The target is Immunity protein 8, from Bacillales.

Target sequence: MIIPVLKGIDFVGDPKEQMNFNVRATAYISEENDKGADCFHFQVISPEYLAEFLSENNVFDGRATFIVSKFDLASLELEVNKILKDCIRPTWDEVGKAINRHLRWEYDNIEYMSSEELQTRVELDE

Starting minibinder, 81 residues: MKPFEVSIRPIYKGIDIKIREKGIKVVVRLPYSEKAVDAFKELIERGMSLKGLVTAIKEFSENPNMTPEEAQKVIERAMKQ

Computed backbone of the complex, before any changes:
Amino acid sequence: MIIPVLKGIDFVGDPKEQMNFNVRATAYISEENDKGADCFHFQVISPEYLAEFLSENNVFDGRATFIVSKFDLASLELEVNKILKDCIRPTWDEVGKAINRHLRWEYDNIEYMSSEELQTRVELDE
Amino acid sequence: MKPFEVSIRPIYKGIDIKIREKGIKVVVRLPYSEKAVDAFKELIERGMSLKGLVTAIKEFSENPNMTPEEAQKVIERAMKQ
């Protein structure tokens, strides 16, 4: 069984105590002793941002979104850790897919290219 | 002018190499190796060709546990492309 561990959360932007905010966030998640981490994206919005958005748009897609009364890192870490407790699986692919139900896994729907395929492509572009 | 962009990042039990050329993004995953991370950072800094990048990717993929001496030879071969 692989136990996902939150390594940290990075944010794009700073709400600066504004009541109306939409902050993009990335959770770095791996195993306890791993040197790297996969990225899982989400956003953090205020009720005021949501209300303003809906005044101009009929639908807000709420996937990978926390609606919060205030912007607080500790609360967000707690919420992400609650998600991770339900995402213990035998393989990393299964763990990543389980987390992807709540956050946006960077490798969801990514098609990898083999080194051989890449070599062939470079040669043809010559 | 840069014909392509490349970035490298340690991920879960691996290395993510993203290559962007002409608006097309390609992702290659290699087994984790500290030597590979260091080598790709050096190659990127020295301005390797796309052929050089592909050579290095193939060599580290085939020998993830290479010695420091072997890693240096890979860098030299990749820079010759």
């Amino acid at each position: 069984m692989i136990i996902p561990v939150l390594k940290g959360i990075d944010f794009v932007g700073d709400p600066k105590e504004q009541m109306n905010f939409n902050v993009r966030a990335t959770a770095y998640i791996s195993e306890e002793n791993d040197k790297g981490a996969d990225c899982f994206h989400f956003q953090v919005i205020s009720p005021e941002y949501l209300a303003e958005f809906l005044s101009e748009n009929n639908v807000f897609d709420g996937r990978a979104t926390f609606i919060v009364s205030k912007f607080d890192l500790a609360s967000l870490e707690l919420e992400v850790n609650k998600i991770l407790k339900d995402c213990i699986r035998p393989t990393w692919d299964e763990v990543g897919k389980a987390i992807n139900r709540h956050l946006r896994w960077e490798y969801d729907n990514i098609e990898y290219m083999s080194s051989e395929e890449l070599q062939t492509r470079v040669e043809l572009d010559e | 002018m840069k014909p392509f962009e490349v970035s490298i990042r340690p991920i879960y039990k691996g290395i993510d190499i993203k290559i962007r050329e002409k608006g097309i993004k390609v992702v290659v995953r290699l087994p984790y190796s500290e030597k590979a991370v260091d080598a790709f950072k050096e190659l990127i800094e020295r301005g390797m060709s796309l052929k050089g990048l592909v050579t290095a990717i193939k060599e580290f993929s085939e020998n993830p546990n290479m010695t420091p001496e072997e890693a240096q030879k890979v860098i030299e071969r990749a820079m010759k492309q």

All structures and binding effects described here are computed, and none has been measured.

## Mutant 1: Pro10→Ile and Ile11→Val

Both mutations sit in the binder's first strand, where Pro10 grazes the target's Lys35, Gly36 and Ala37, and Ile11 rests against target Tyr107. The pair is predicted to destabilize the complex, so the starting design remains the running best.

Ile10 lies against Lys35 and Gly36, and Val11 still reaches Tyr107. These contacts offer no clear explanation for the loss.

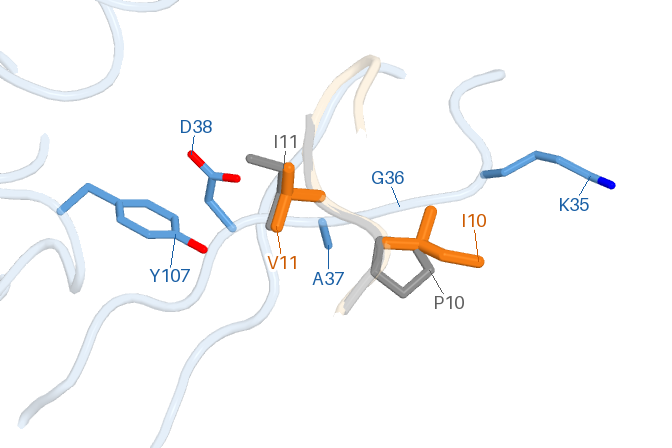
Pro10→Ile and Ile11→Val, with old side chains in gray, new ones in orange, and target Lys35 to Asp38 and Tyr107 in blue. Each close-up shows one of several predicted models, with close polar atoms joined by dashes; some don't hold up in repeat predictions, and the text doesn't count them.

## Mutant 2: Leu50→Met and Lys51→Asn

In the binder's second helix, Leu50 touches target Val122, and Lys51 forms a salt bridge with target Glu126. Predicted stability is about the same after the swap, and the mutations are not kept.

Met50 takes over the Val122 contact, while Asn51 loses the bridge and only brushes Val122. That charge pair, at the very end of the target chain, may be worth little.

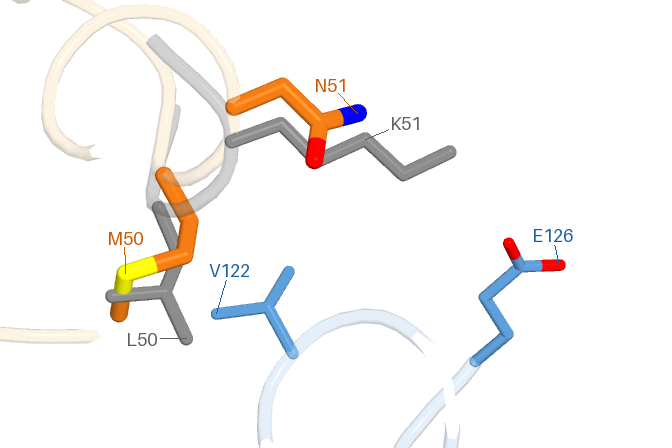
Leu50→Met and Lys51→Asn beside target Val122 and Glu126.

## Mutant 3: Ile11→Val

This mutant shortens binder Ile11, the neighbor of target Tyr107, and leaves Pro10 alone. The single change is predicted to destabilize the complex and is dropped.

Val11 still meets the ring, but with one carbon fewer it probably covers it less well. This mutation could also account for the loss in mutant 1.

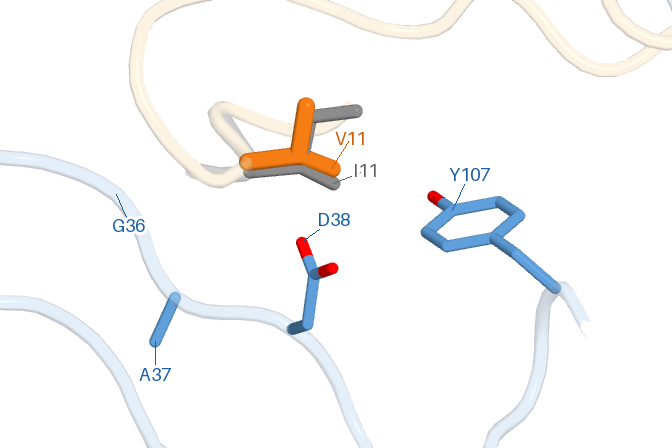
Ile11→Val with target Tyr107 and Gly36 to Asp38.

## Mutant 4: Ile11→Leu and Val27→Asp

Binder Ile11 leans on target Tyr107. Val27, in the binder's third strand, touches target Ile110 and Tyr112 and shares a backbone hydrogen bond with Met113. Changing both is predicted to destabilize the complex severely, so neither mutation stays.

The binder can no longer be placed reliably. A carboxylate among nonpolar neighbors is a plausible cause, though leucine's different branching may also matter.

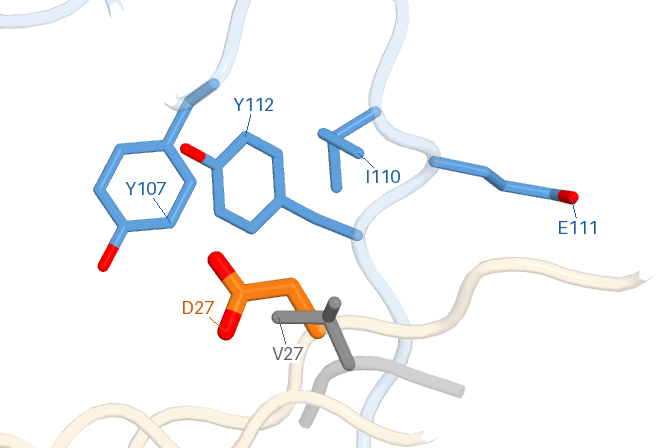
Val27→Asp near target Tyr107, Ile110, Glu111 and Tyr112.

## Mutant 5: Asp16→Tyr and Lys58→Gly

Asp16, in the binder's second strand, touches and hydrogen-bonds to target Tyr107, close to the like charge of target Glu106. Binder Lys58, in the second helix, has no steady partner. This mutant is predicted to destabilize the complex and is set aside.

Its binding position is uncertain. Tyrosine may be too bulky beside Tyr107, and glycine tends to loosen helices.

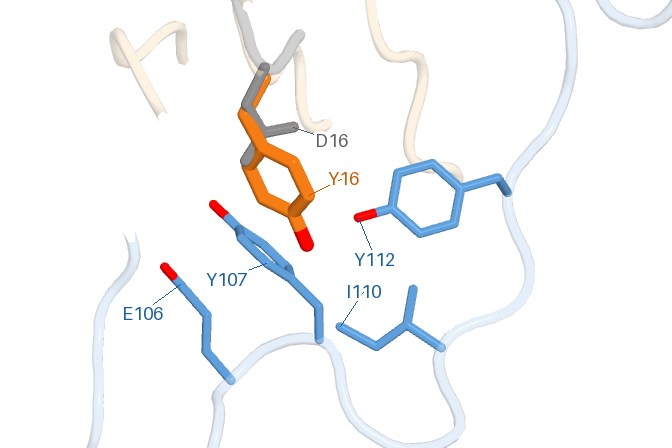
Asp16→Tyr with target Glu106, Tyr107, Ile110 and Tyr112.

## Mutant 6: Asp16→Glu and Arg29→Phe

Binder Asp16 hydrogen-bonds to target Tyr107, while Arg29, on the binder's third strand, lies against target Tyr112 and hydrogen-bonds to it. Together the mutations are predicted to stabilize the complex, and this becomes the running best.

Glu16 keeps the aspartate's contacts, and Phe29 settles among target Tyr107, Ile110 and Tyr112. Binder Val26 and Val27 lose their hold on target Met113. Covering the nonpolar patch probably outweighs that loss, although neither mutation is tested alone.

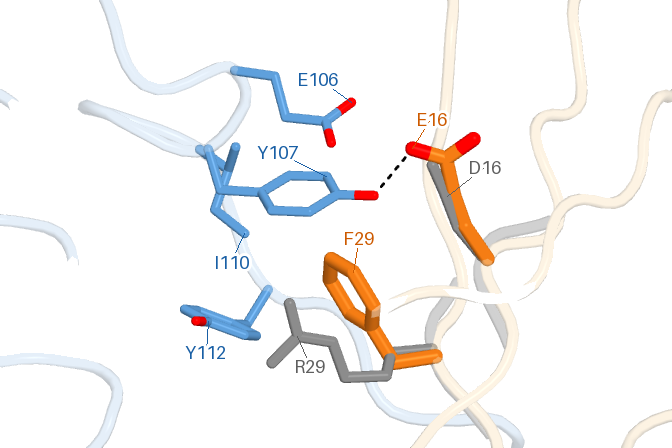
Asp16→Glu and Arg29→Phe facing target Glu106, Tyr107, Ile110 and Tyr112.

## Mutant 7: Glu16→Ser and Val28→Ser

Binder Glu16 both packs against and hydrogen-bonds to target Tyr107, whereas third-strand Val28 only skims target Leu118. The two serines are predicted to destabilize the complex and are discarded.

Ser16 keeps the hydrogen bond without the packing, Ser28 hardly reaches target Met113, and binder Phe29 slips off target Ile110. Less buried surface may be responsible, as may the loss of a strand-favoring valine.

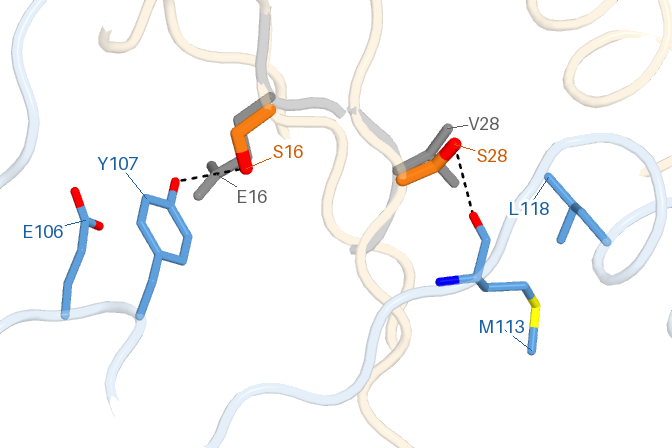
Glu16→Ser and Val28→Ser with target Glu106, Tyr107, Met113 and Leu118.

## Mutant 8: Phe29→Leu

The ring of binder Phe29 contacts target Tyr107, Ile110 and Tyr112. Leucine is predicted to leave stability essentially unchanged, so phenylalanine stays.

Leu29 touches only Tyr107, while binder Glu34 and Lys51 gain salt bridges to target Lys35 and Glu126, respectively. An aromatic ring seems optional here, though those bridges could be masking a cost.

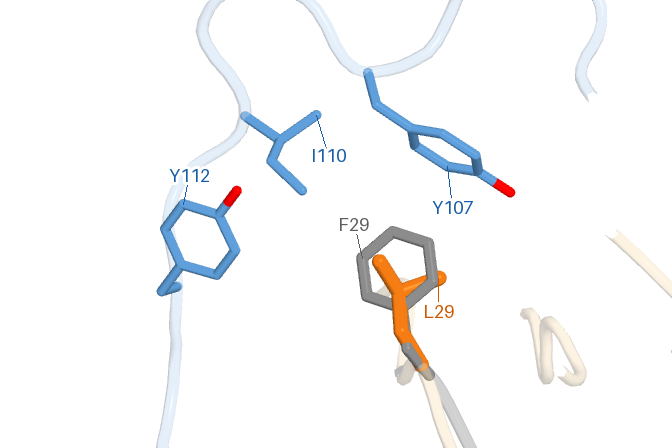
Phe29→Leu against target Tyr107, Ile110 and Tyr112.

## Mutant 9: Tyr12→Ile and Val54→Ile

From a binder loop, Tyr12 nestles against target Ser30, Glu31 and Trp92, hydrogen-bonding to Glu31 and, through its backbone, to Asp38. Val54, on the binder's second helix, meets target Leu118 and Gln119. The mutant is predicted to destabilize the complex greatly and goes no further.

No dependable binding geometry emerges. Isoleucine has neither tyrosine's ring nor its hydroxyl, which makes position 12 the likelier culprit.

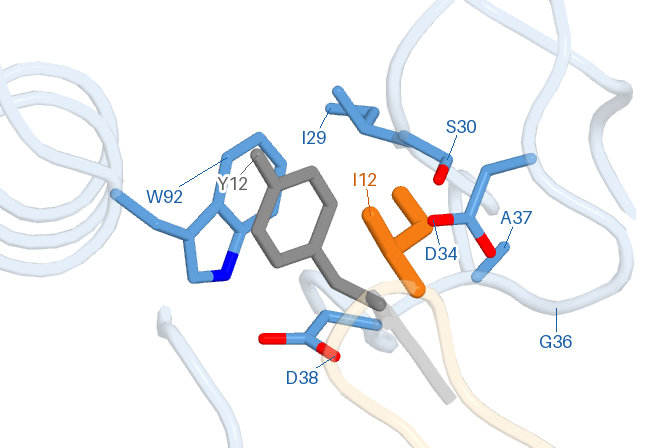
Tyr12→Ile laid onto the running best's pose, with target Ser30, Asp34, Asp38 and Trp92.

## Mutant 10: Glu21→Trp and Ile24→Asp

Glu21, in the binder's second strand, sits near another negative charge, target Asp125. Third-strand Ile24 touches target Arg121. Replacing them is predicted to stabilize the complex, and both mutations carry forward.

Trp21 spreads over Arg121, Val122 and Asp125 on the target helix, and Asp24 forms a salt bridge with Arg121. Binder Lys22 now pairs with Asp125, and binder Val26 and Val27 regain target Met113. Better charge matching and broader packing probably both contribute.

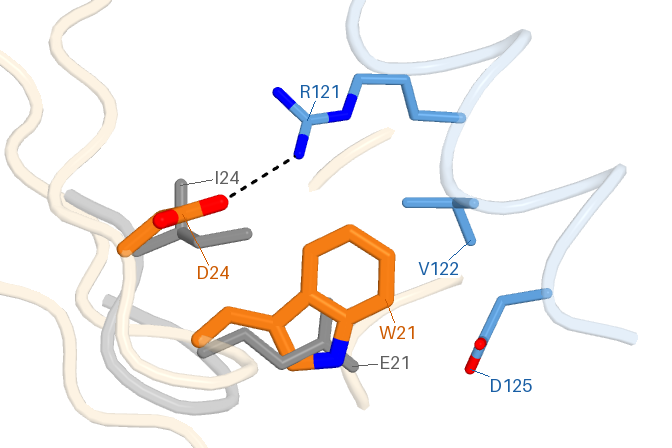
Glu21→Trp and Ile24→Asp along target Arg121, Val122 and Asp125.

## Mutant 11: Lys13→Tyr and Lys22→Ile

Both lysines sit in binder loops. Lys13 makes a salt bridge with target Glu31 and a backbone hydrogen bond to Asp34, and Lys22 pairs with target Asp125. Their replacement is predicted to destabilize the complex sharply, leaving the running best as it is.

The model finds no trustworthy placement. Two acidic target sites would lose their positive partners at once, a likely cost that cannot be divided between the mutations.

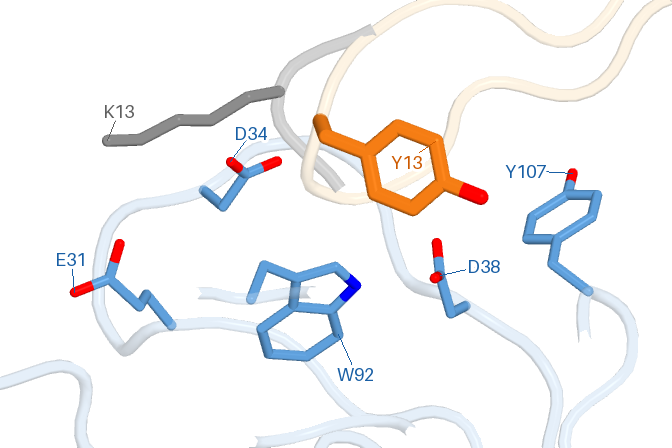
Lys13→Tyr overlaid on the running best's pose, near target Glu31, Asp34, Asp38 and Trp92.

## Mutant 12: Val26→Ile and Lys58→Arg

On the binder's third strand, Val26 contacts target Met113, while binder Lys58 just reaches target Gln119. These conservative changes are predicted to stabilize the complex, giving a new running best.

Ile26 spans target Met113 and Leu118, and binder Val28 also meets Met113. Arg58 still only grazes Gln119. The contacts point toward fuller nonpolar packing, without excluding a role for arginine.

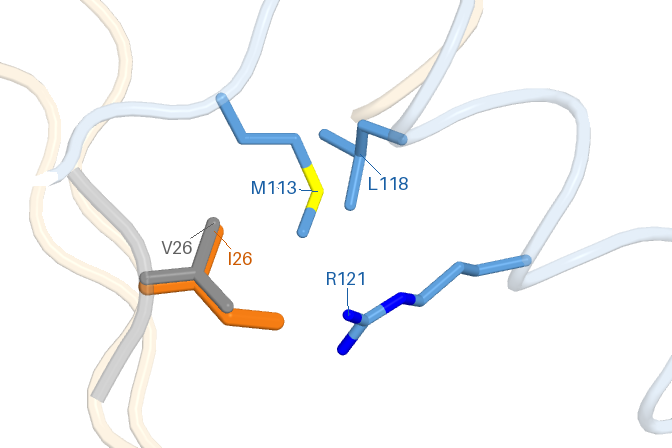
Val26→Ile among target Met113, Leu118 and Arg121.

## Mutant 13: Pro10→Trp and Val54→Ile

In the running best, binder Pro10 shares a backbone hydrogen bond with target Ala37, and Val54 fits against target Leu118, Gln119 and Val122. Enlarging both is predicted to destabilize the complex, so the mutant is dropped.

Ile54 keeps the same partners, but Trp10 loses the hydrogen bond and merely skirts the target loop. Proline may help hold the backbone in a shape suited to pairing.

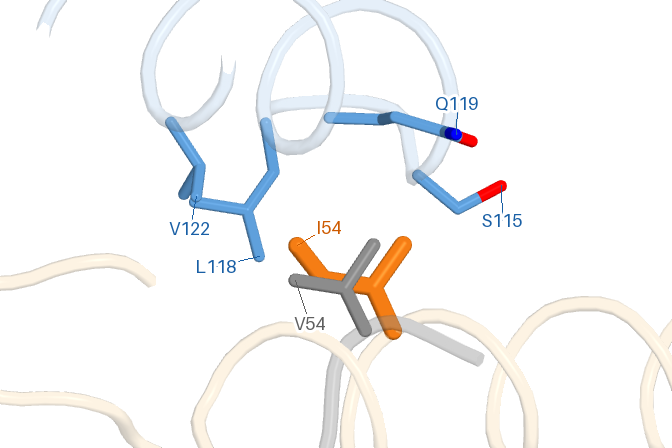
Val54→Ile with target Ser115, Leu118, Gln119 and Val122.

## Mutant 14: Arg9→Ile and Tyr12→Ala

Arg9, on the binder's first strand, forms a salt bridge with target Glu106 and hydrogen-bonds to Tyr107 and the Ala37 backbone. Binder Tyr12 engages target Glu31, Asp38 and Trp92. This pair of mutations is predicted to destabilize the complex heavily and is not adopted.

The modelled arrangement is too uncertain to read. Neither new side chain can form hydrogen bonds, so the polar network probably unravels.

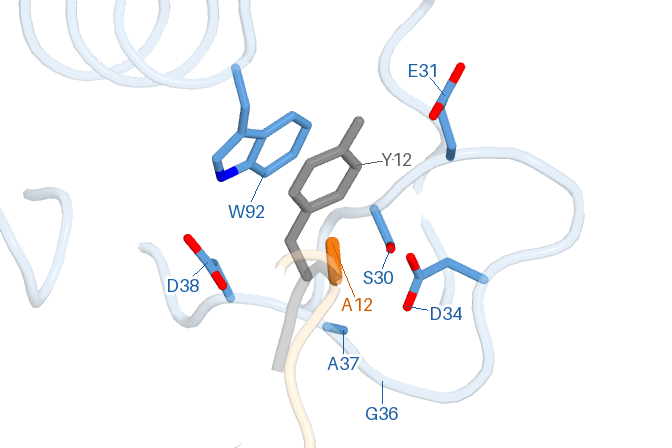
Tyr12→Ala placed on the running best's pose, with target Ser30, Glu31, Asp38 and Trp92.

## Mutant 15: Arg9→Tyr and Val54→Ser

Binder Arg9 links target Ala37, Glu106 and Tyr107, and binder Val54 covers target Leu118, Gln119 and Val122. A large destabilization is predicted, and the running best stands.

Again the binder has no well-defined position. Tyrosine cannot supply arginine's charge, and serine is small and polar for a largely greasy patch, so either could be responsible.

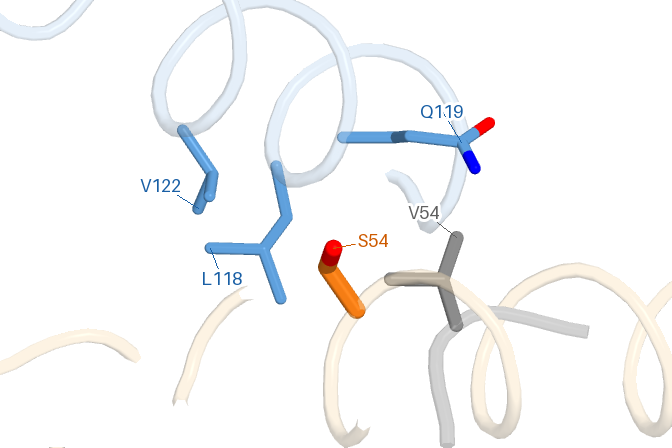
Val54→Ser opposite target Leu118, Gln119 and Val122.

## Mutant 16: Ile19→Trp and Leu50→Tyr

Ile19, in the binder's second strand, touches target Leu118, and binder Leu50 touches target Val122. The aromatic replacements are predicted to destabilize the complex strongly and are left behind.

Each keeps its partner, but binder Trp21 loses target Arg121 and Val122, and binder Lys22 loses its bridge to target Asp125. The added bulk seems to crowd neighbors off the target helix.

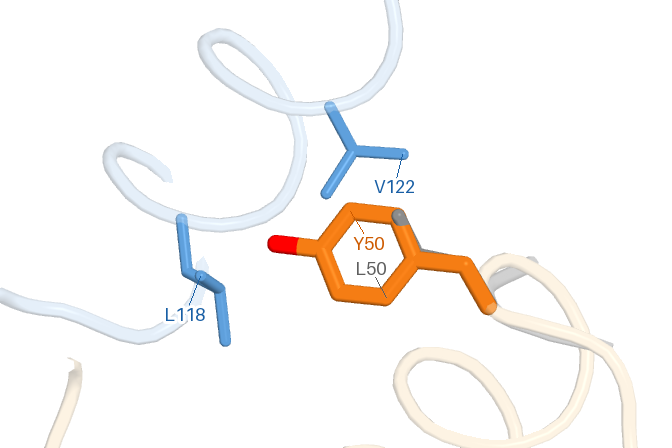
Leu50→Tyr beside target Leu118 and Val122.

## Mutant 17: Ser61→Glu

Ser61, on the binder's second helix, makes only glancing contact with target Ser115. Glutamate is predicted to stabilize the complex and joins the running best.

Glu61 hydrogen-bonds to Ser115. Binder Arg58 now does too, and also rests against target Glu116, while binder Val28 and Ile57 lose contacts. The gain belongs to this one mutation, probably because the longer side chain reaches Ser115 and helps position Arg58.

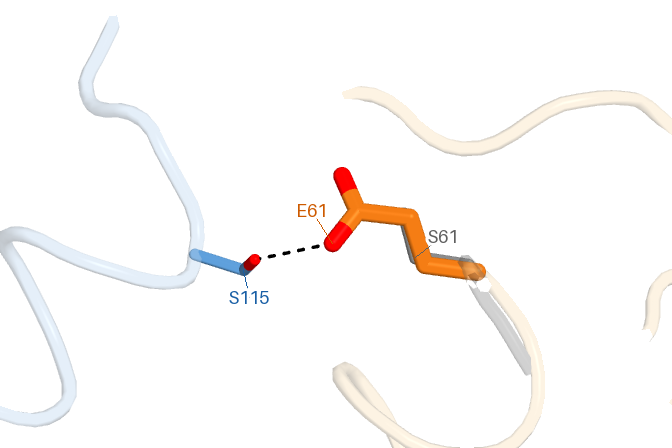
Ser61→Glu next to target Ser115.

## Mutant 18: Ile11→Tyr and Lys13→Asn

Binder Ile11 sits against target Tyr107, and binder Lys13 holds target Glu31 and Asp34. Mutating both is predicted to destabilize the complex by a wide margin, and neither change is retained.

The new residues find no steady partner, and binder Arg9, Pro10 and Tyr12 lose hydrogen bonds as well. New contacts elsewhere suggest a shifted binder, perhaps because of the bulkier ring, the missing charge or both.

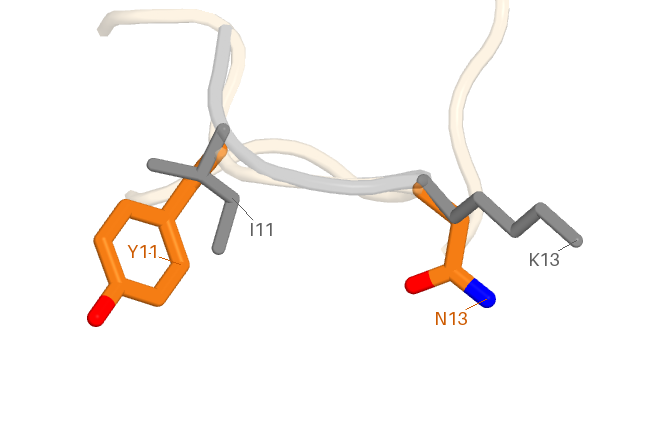
Ile11→Tyr and Lys13→Asn, with the old binder laid onto the new pose and no target residue near enough to draw.

## Mutant 19: Asp24→Phe and Glu61→Leu

Binder Asp24 pairs with target Arg121, and binder Glu61 hydrogen-bonds to target Ser115. Making both nonpolar is predicted to destabilize the complex drastically, so the acids stay.

Phe24 has no lasting contact, Leu61 scarcely meets Ser115, and binder Ile19 and Trp21 lose contacts with the target helix. These sites probably reward polar partners more than hydrophobic bulk.

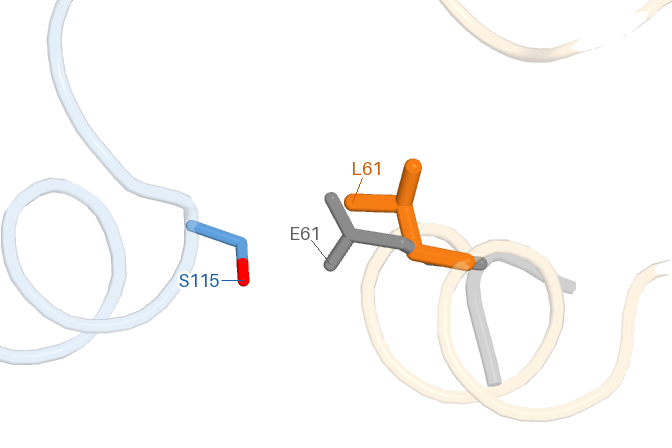
Glu61→Leu next to target Ser115.

## The final design

Mutant 17 is the best overall, with a complex predicted to be far more stable than the starting one. It carries Asp16→Glu, Glu21→Trp, Ile24→Asp, Val26→Ile, Arg29→Phe, Lys58→Arg and Ser61→Glu.

Final sequence: MKPFEVSIRPIYKGIEIKIRWKGDKIVVFLPYSEKAVDAFKELIERGMSLKGLVTAIREFEENPNMTPEEAQKVIERAMKQ

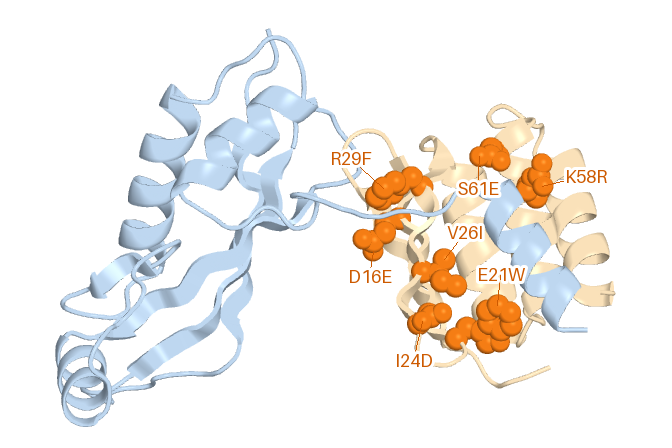
The whole final complex, with the target in pale blue, the binder in pale orange and the side chains that differ from the start as orange spheres.

## What this target wants

At the target's loops, the predictions favor keeping binder positions 9 to 13 intact. Arg9 and Lys13 offer positive charges to target Glu106 and Glu31, Pro10 pairs with the target backbone, Ile11 covers target Tyr107, and Tyr12 brings a ring to target Trp92 and a hydrogen bond to Glu31. Around target Tyr107 and Tyr112, the favored combination is binder Glu16 with a nonpolar residue at 29, either phenylalanine or leucine.

Along the target's C-terminal helix and nearby Met113, the predictions favor a nonpolar center with a polar rim. Medium-sized side chains at binder positions 19, 26, 50 and 54 cover target Met113, Leu118 and Val122, with binder Trp21 alongside. At the rim, binder Lys22 and Asp24 complement target Asp125 and Arg121, while binder Arg58 and Glu61 hydrogen-bond to target Ser115.

The predictions disfavor shortening binder Ile11, removing the Tyr12 ring, crowding positions 19 and 50 with aromatics, making 27 or 54 polar, and trading matched charges for hydrophobic groups. Most of these lessons come from paired mutations, so they are firmer for each patch than for any single residue.